# Mutating a nanobody against a PAC domain-containing protein

The target was a PAC domain-containing protein: MDILDKYIKFLDFLVEFLGKDTEVVLQDFRNGFDHSVVYIKNNLSGRKKGAPATDFVMDVFKSKIYLHKDYIVNYRTKSLNGMQLYSSSFFIKENNKLIGMICLNTDKSKILKLKNLFEASLKIIDEETTIEYIDDDEELVKETFFSNSENLIDAVILEETQGKDISKYPLTKDEKVAIVRSLYQKEFFNLKNSIEKLANVFSMSEVSIYKYIQQVKSEQ

The starting nanobody, numbered sequentially along its chain, was: EVQLVESGGGLVQAGGSLRLSCAASGFTSSYSQMGWYRQAPGKQRVVVASIMSGDFTFYSNSVKGRFTISRDNAKNTVYLQMNSLKPEDTAVYYCAKLGLIISDDYVKLKEYWGQGTQVTVSS

Predicted structure:
């Protein structure tokens, strides 16, 4: 009859589906934080059942984000041994009170190493084959997870411009239209302040962004 | 405001001992994931030891059995006891705390670092 017991079978399913690189944790906050871990599989941290909450849990409580959202996904964390993890949290609430949390912590170290290898290889190929002068620029290539609207803009720009560094190379009108089309299909413009954020990225007025949006709408 | 202040570094002979302290303010360290990292010249900063709530600890293989991390919650301070020091332990040692900045638009890992304290181990 306990509200948290309803999740156990689902968590067992997730553990099998997600595989050994994802730690799955259920936390119960109803009796405090000192023994809040009531379910843990595929342990990446050395924790076990009965472990206390972390300061990440405290940050969630301080932020009160659970009053506005049911979950947060794909944010970076680190394990005790310094391993970079990608984390997600689902908030279990009763009468707007945060009573529990499902935490997923994924080790993506192998895929990140492969990505870095490809990036280094592409830089060598560009240096060997390009006629253009290659400036010392900031590496913009980082793994993108859609945890907020700025990450989505960056991901779409990378996709639609094939990796253009917009701080050095201005977007063309056609590129801006393509970016707006992709963002429109992803319902980006339903997000708070989305037009303002895109206007800042494109270095243009919000009115100009509205014009692009209307153009894309007329294509439906 | 989160602040971390390291102390206790210095010059020591091989085989000697040092105790580093990290005085913390702006948060309660008893629930925090905190750690000691070190950076040798020309190398990347790497974890040496970490501690989290419930006193779960981690030690890198290079320091296991020689270093002990501990916490004094009354003083809001984390310690690193370094015994049997070797010349390869020479580095700047940093205290660190991890946290999350959470808003409706994003969640971002924030790493808080002290200024570092130099440890030099001579032959």
């Amino acid at each position: 009859m306990d509200i948290l017991d309803k999740y156990i079978k689902f968590l067992d399913f997730l553990v099998e589906f997600l595989g050994k690189d994802t730690e799955v944790v259920l936390q119960d906050f109803r009796n405090g934080f000192d023994h809040s871990v009531v379910y843990i599989k595929n342990n990446l941290s050395g924790r076990k059942k009965g472990a206390p909450a972390t300061d990440f849990v405290m940050d969630v409580f301080k932020s009160k984000i659970y009053l506005h959202k049911d979950y947060i996904v794909n944010y970076r964390t680190k394990s005790l041994n310094g391993m970079q993890l990608y984390s997600s949290s689902f908030f279990i609430k009763e009468n707007n009170k945060l009573i529990g949390m499902i935490c997923l912590n994924t080790d993506k170290s192998k895929i990140l190493k492969l990505k870095n290898l490809f990036e280094a290889s592409l830089k060598i190929i560009d240096e060997e084959t390009t006629i253009e002068y290659i400036d010392d620029d900031e590496e913009l290539v980082k793994e993108t997870f859609f945890s907020n609207s700025e990450n989505l803009i960056d991901a779409v720009i990378l996709e639609e411009t094939q990796g253009k560094d917009i701080s050095k190379y201005p977007l063309t009108k056609d590129e801006k239209v393509a970016i707006v089309r992709s963002l429109y299909q992803k319902e980006f413009f339903n997000l708070k302040n989305s037009i303002e954020k895109l206007a800042n990225v494109f270095s243009m007025s919000e009115v100009s962004i509205y014009k692009y949006i209307q153009q894309v709408k007329s294509e439906q | 405001e989160v602040q971390l202040v390291e102390s206790g570094g210095g010059l020591v002979q091989a085989g000697g001992s040092l105790r580093l302290s990290c005085a913390a303010s702006g948060f309660t360290s008893s629930y925090s994931q905190m750690g000691w990292y070190r950076q040798a010249p020309g190398k990347q900063r790497v974890v040496v030891a970490s501690i989290m709530s419930g006193d779960f600890t981690f030690y890198s293989n290079s320091v296991k059995g020689r270093f002990t991390i501990s916490r004094d919650n009354a003083k809001n301070t984390v310690y690193l006891q370094m015994n049997s020091l070797k010349p390869e332990d020479t580095a700047v040692y940093y205290c660190a705390k991890l946290g999350l900045i959470i808003s409706d638009d994003y969640v971002k890992l924030k790493e808080y670092w002290g200024q570092g304290t130099q440890v030099t181990v001579s032959s």

Every binding outcome here comes from a computed assessment of predicted structures, with nothing measured.

## Mutant 1

With F to Y at position 58 and D to N at position 105, computed binding stayed about level, and the starting design remained the running best. In CDR2, tyrosine lay against target L80 and N81 just as phenylalanine had. Neither residue at CDR3 position 105 made a steady contact.

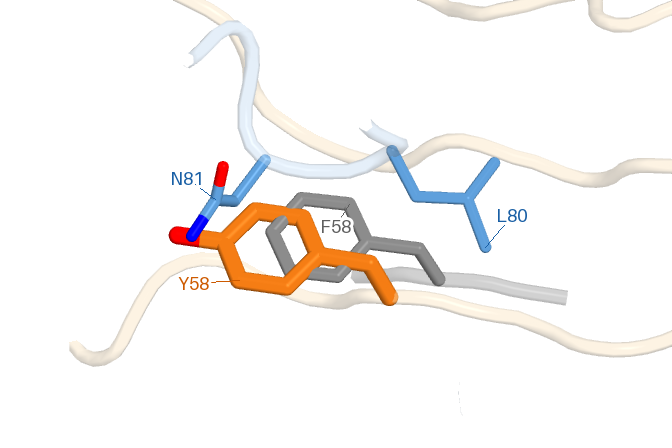
F to Y at position 58 is shown beside target L80 and N81, with the old side chain gray, the new one orange and target residues blue. In every panel, a dashed line is a polar contact in that particular model; a bond that most other predictions lack is treated as absent in the text.

## Mutant 2

Changing I to L at position 51 and L to Y at position 109 weakened the modelled interaction. Position 51 only grazed target L80 either way. In CDR3, Y109 kept target R76 and T77 but exchanged F56 for K78. Losing that hydrophobic partner may have mattered.

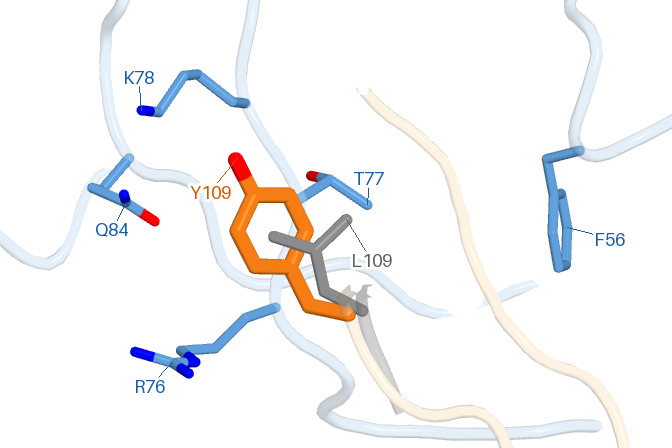
L to Y at position 109 is shown with target F56, R76, T77, K78 and Q84.

## Mutant 3

The mutant carrying G to D at position 99 and L to A at position 109 was predicted to bind far worse. It could not be placed reliably. Aspartate may have been repelled by target D59, which G99 had brushed, while alanine probably fell short of leucine's partners, target F56, R76 and T77.

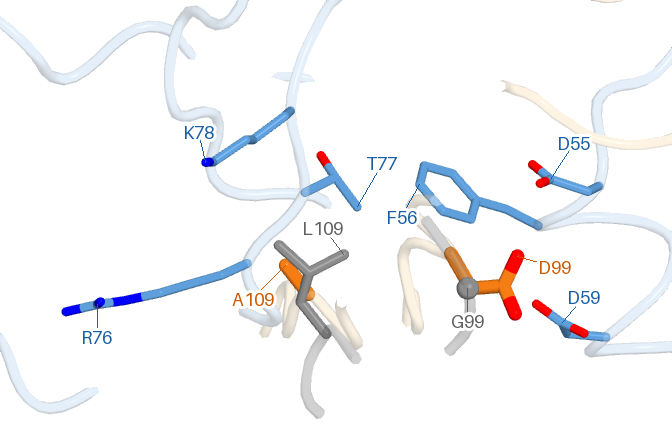
G to D at position 99 and L to A at position 109 are overlaid on the earlier pose near target F56, D59, R76 and T77.

## Mutant 4

Computed binding fell sharply with S to H at position 32 and T to Y at position 57. The original residues lightly touched target D55 and L80, respectively. Bulky rings might have crowded these sites, but no dependable pose emerged to show the cause.

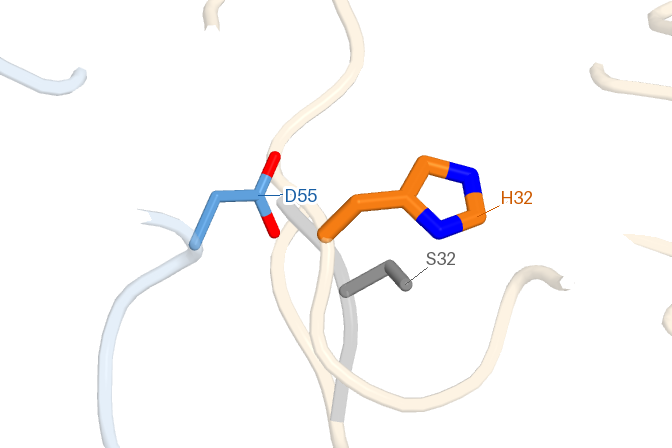
S to H at position 32 is shown beside target D55.

## Mutant 5

Together, L to D at position 100 and I to T at position 102 were expected to reduce affinity greatly. L100 had rested against target F56, D59 and Y75, and I102 against D59, V60, S63 and I65. The pose became uncertain, plausibly because the smaller, polar replacements covered this partly hydrophobic patch poorly and brought negative charge near target D59.

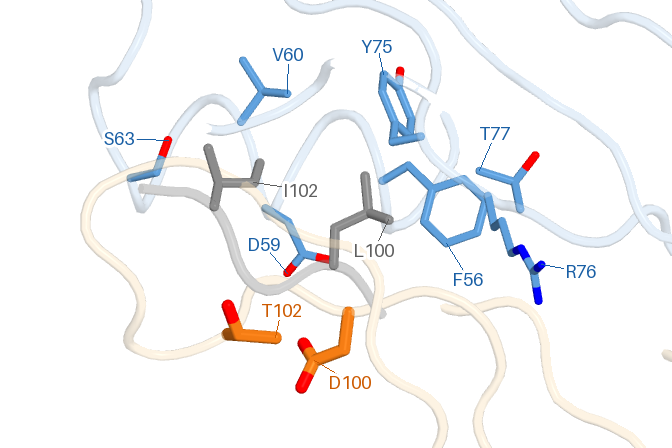
L to D at position 100 and I to T at position 102 are overlaid on the earlier pose near target F56, D59, V60 and Y75.

## Mutant 6

Y to R at position 106 and E to R at position 111 gave what was expected to be a weaker binder. Position 106 had no steady partner before or after. E111, however, had formed a salt bridge with target K78, and arginine replaced that attraction with a like charge, a likely penalty. Binder D105 gained contacts with target H68 and K69, while binder V47 lost target N81.

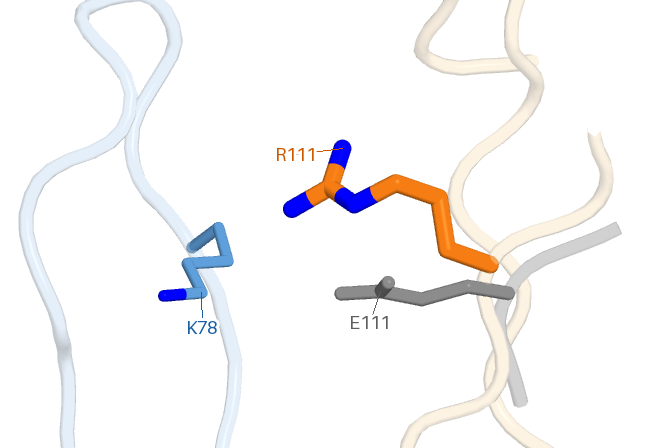
E to R at position 111 is shown beside target K78.

## Mutant 7

D to L at position 104 left predicted affinity essentially unchanged. Leucine traded a hydrogen bond to target H68 for packing against it, and the backbone hydrogen bond to target K69 survived. Charge therefore seemed dispensable here. The mutation was not carried forward.

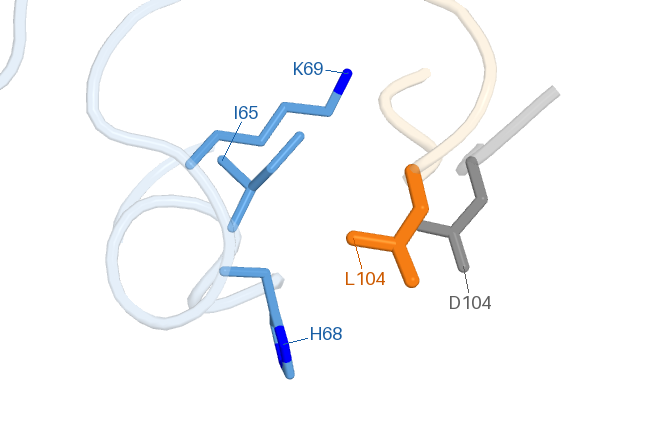
D to L at position 104 is shown near target I65, H68 and K69, with the old binder overlaid on the new pose.

## Mutant 8

After Q to R at position 33 and Y to H at position 106, the modelled interaction was about as strong, and the running best stood. In CDR1, arginine preserved glutamine's contact with target L80 and its hydrogen bond to the K78 backbone, though not the one to S79. Another long, polar side chain apparently sufficed. H106 merely skimmed target I72.

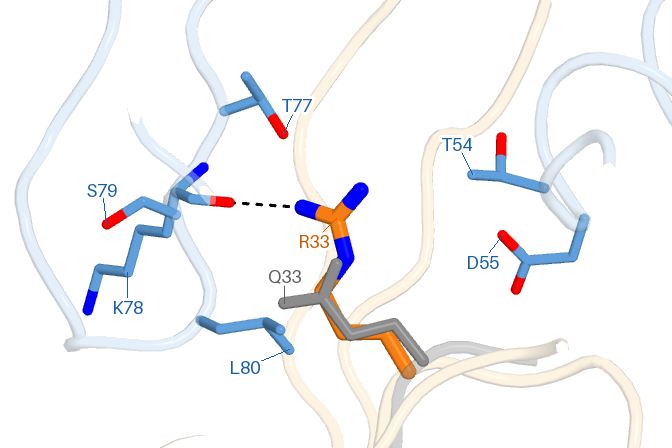
Q to R at position 33 is shown with target K78, S79 and L80.

## Mutant 9

Combining L to H at position 100 with I to N at position 102 sent computed binding steeply down. No trustworthy pose was found. As in mutant 5, polar residues replaced two hydrophobic ones, suggesting that the surface around target F56, V60 and I65 needed nonpolar cover.

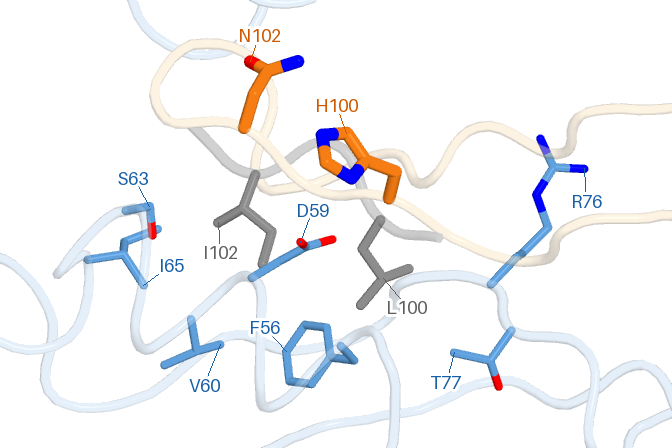
L to H at position 100 and I to N at position 102 are shown with target F56, D59, V60 and I65.

## Mutant 10

With F to R at position 56 and V to D at position 107, the nanobody was predicted to bind much worse. Its own F56 had leaned on target A51, and V107 on target I72 and Y75. Burying charge at either site could have been costly, although the mutant's placement was too uncertain to tell.

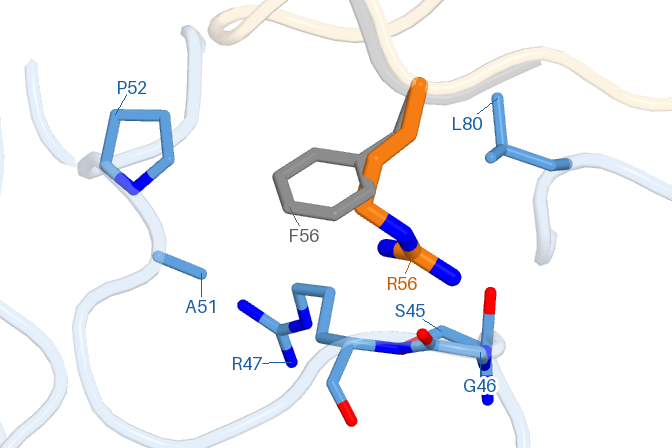
F to R at position 56 is overlaid on the earlier pose near target G46, R47 and A51.

## Mutant 11

F to Y at position 58 and L to P at position 98 were expected to enhance affinity, and both entered the running best. Y58 retained target L80 and N81, P98 kept target K78 but lost F56, and framework V47 gained target G82. These contacts did not readily explain the gain. Since Y58 also appeared in the neutral mutant 1, proline may have helped by restricting CDR3, but neither mutation was tested alone.

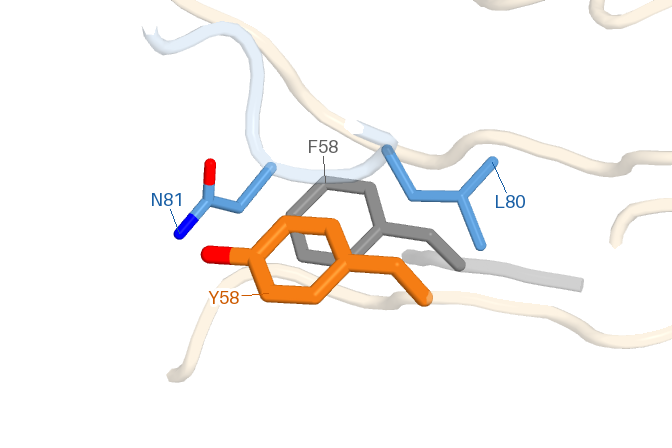
F to Y at position 58 is shown beside target L80 and N81.

## Mutant 12

The modelled interaction got stronger with L to Y at position 100, which was carried forward. In the previous running best, leucine had touched target F56 and T77. Tyrosine kept both, reached D55 and D59, and hydrogen-bonded to D59 through its backbone. Its broad ring probably preserved hydrophobic cover while spanning more of the target helix. Among other shifts, binder Q33 gained a backbone hydrogen bond to target D55, and P98 lost target K78.

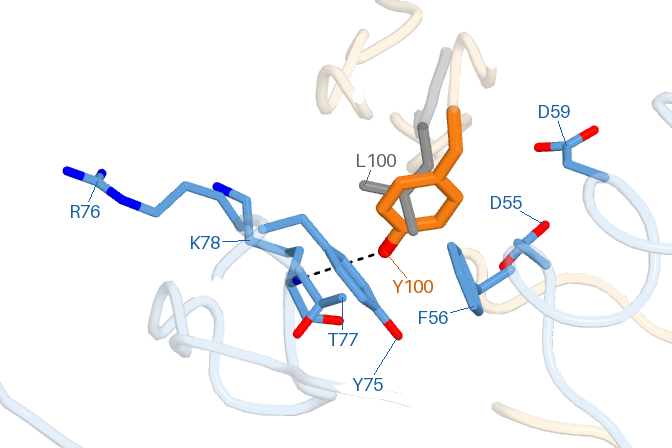
L to Y at position 100 is shown with target D55, F56, D59 and T77.

## Mutant 13

A much weaker binder was expected from Y to V at position 100 and V to F at position 107. The complex had no reliable arrangement. Valine probably could not match tyrosine's reach across target D55, F56, D59 and T77, while phenylalanine may have crowded target I72 and Y75.

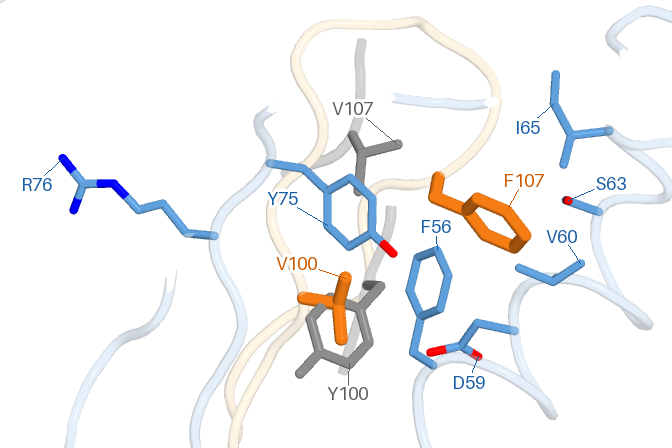
Y to V at position 100 and V to F at position 107 are overlaid on the earlier pose near target F56, D59 and Y75.

## Mutant 14

Q to Y at position 33 and Y to Q at position 100 lowered computed binding greatly. The pose was again unresolved. Losing the ring against target F56 could have contributed, as could disturbing binder Q33's hydrogen bonds to target D55 and S79.

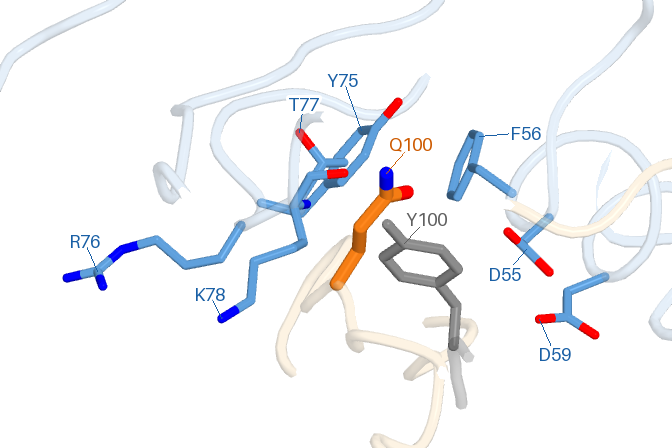
Y to Q at position 100 is overlaid on the earlier pose near target D55, F56, D59 and T77.

## Mutant 15

The modelled interaction became far weaker with S to I at position 53 and L to W at position 109. I53 kept target P52 and added F33 and M58, whereas W109 touched only target K78, as leucine had in the running best. Meanwhile, binder Y31 lost its hydrogen bond and packing with target D34, and Y58 lost target N81. The added bulk may have displaced more useful contacts than it created.

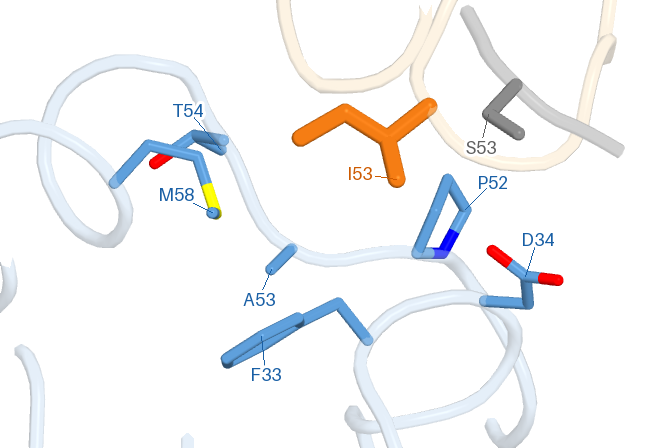
S to I at position 53 is shown near target F33, D34, P52 and M58, with the old binder overlaid on the new pose.

## Mutant 16

Computed binding went up with S to R at position 30 and F to Y at position 56, and both were kept. Where serine had lacked a steady partner, R30 formed a salt bridge with target D34. Binder F56 had only brushed target G46 and L80 in the running best, but Y56 settled against G46, R47 and A51 and hydrogen-bonded to the K48 backbone. Either mutation, or both, could have supplied the gain.

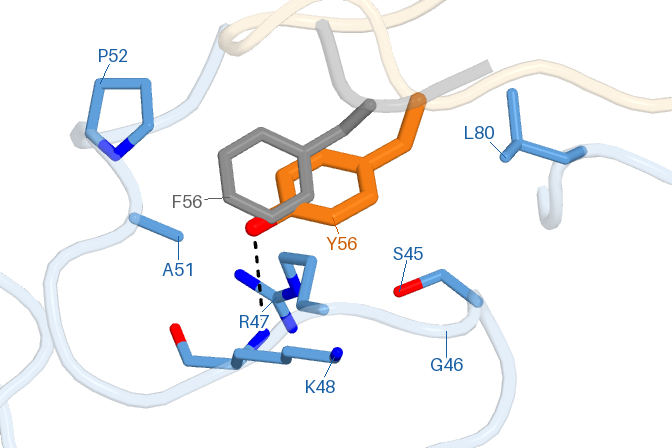
F to Y at position 56 is shown with target G46, R47, K48 and A51.

## The final design

Mutant 16 was the overall best, predicted to bind far better than the start. It carried the new residues R30, Y56, Y58, P98 and Y100: EVQLVESGGGLVQAGGSLRLSCAASGFTSRYSQMGWYRQAPGKQRVVVASIMSGDYTYYSNSVKGRFTISRDNAKNTVYLQMNSLKPEDTAVYYCAKPGYIISDDYVKLKEYWGQGTQVTVSS

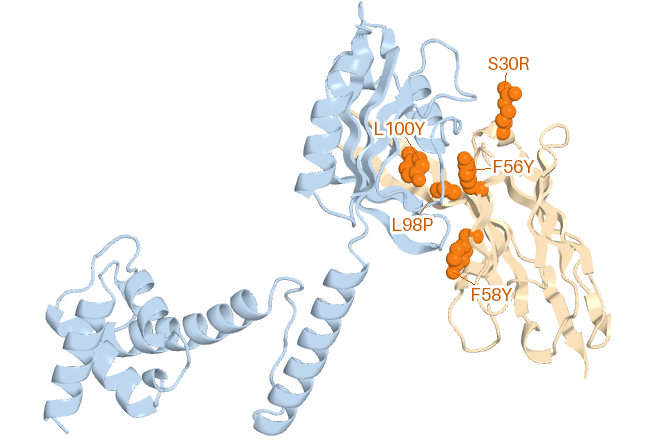
The final complex is shown with the target pale blue, the binder pale orange and side chains that differ from the start as orange spheres.

## What this target wants from a binder

The predictions favored hydrophobic CDR3 side chains over target F56, V60, I65, I72 and Y75: tyrosine ahead of leucine at binder position 100, with I102 and V107 alongside. They also favored retaining L109 and an acidic residue at 111 facing target K78. Proline suited position 98, and position 104 accepted aspartate or leucine.

Elsewhere, the favored design placed R30 and Y31 against target D34, a long hydrogen-bond donor at position 33 near the target K78 and S79 backbone, Y56 along the target's G46 to A51 loop, and an aromatic ring at 58 on target L80 and N81.

The predictions disfavored smaller or polar substitutes for Y100 and I102, positive charge at 111, charge at 56, 99 or 107, and extra bulk at 32, 53, 57, 107 or 109. Because these warnings came from paired mutations, each individual assignment remains an inference.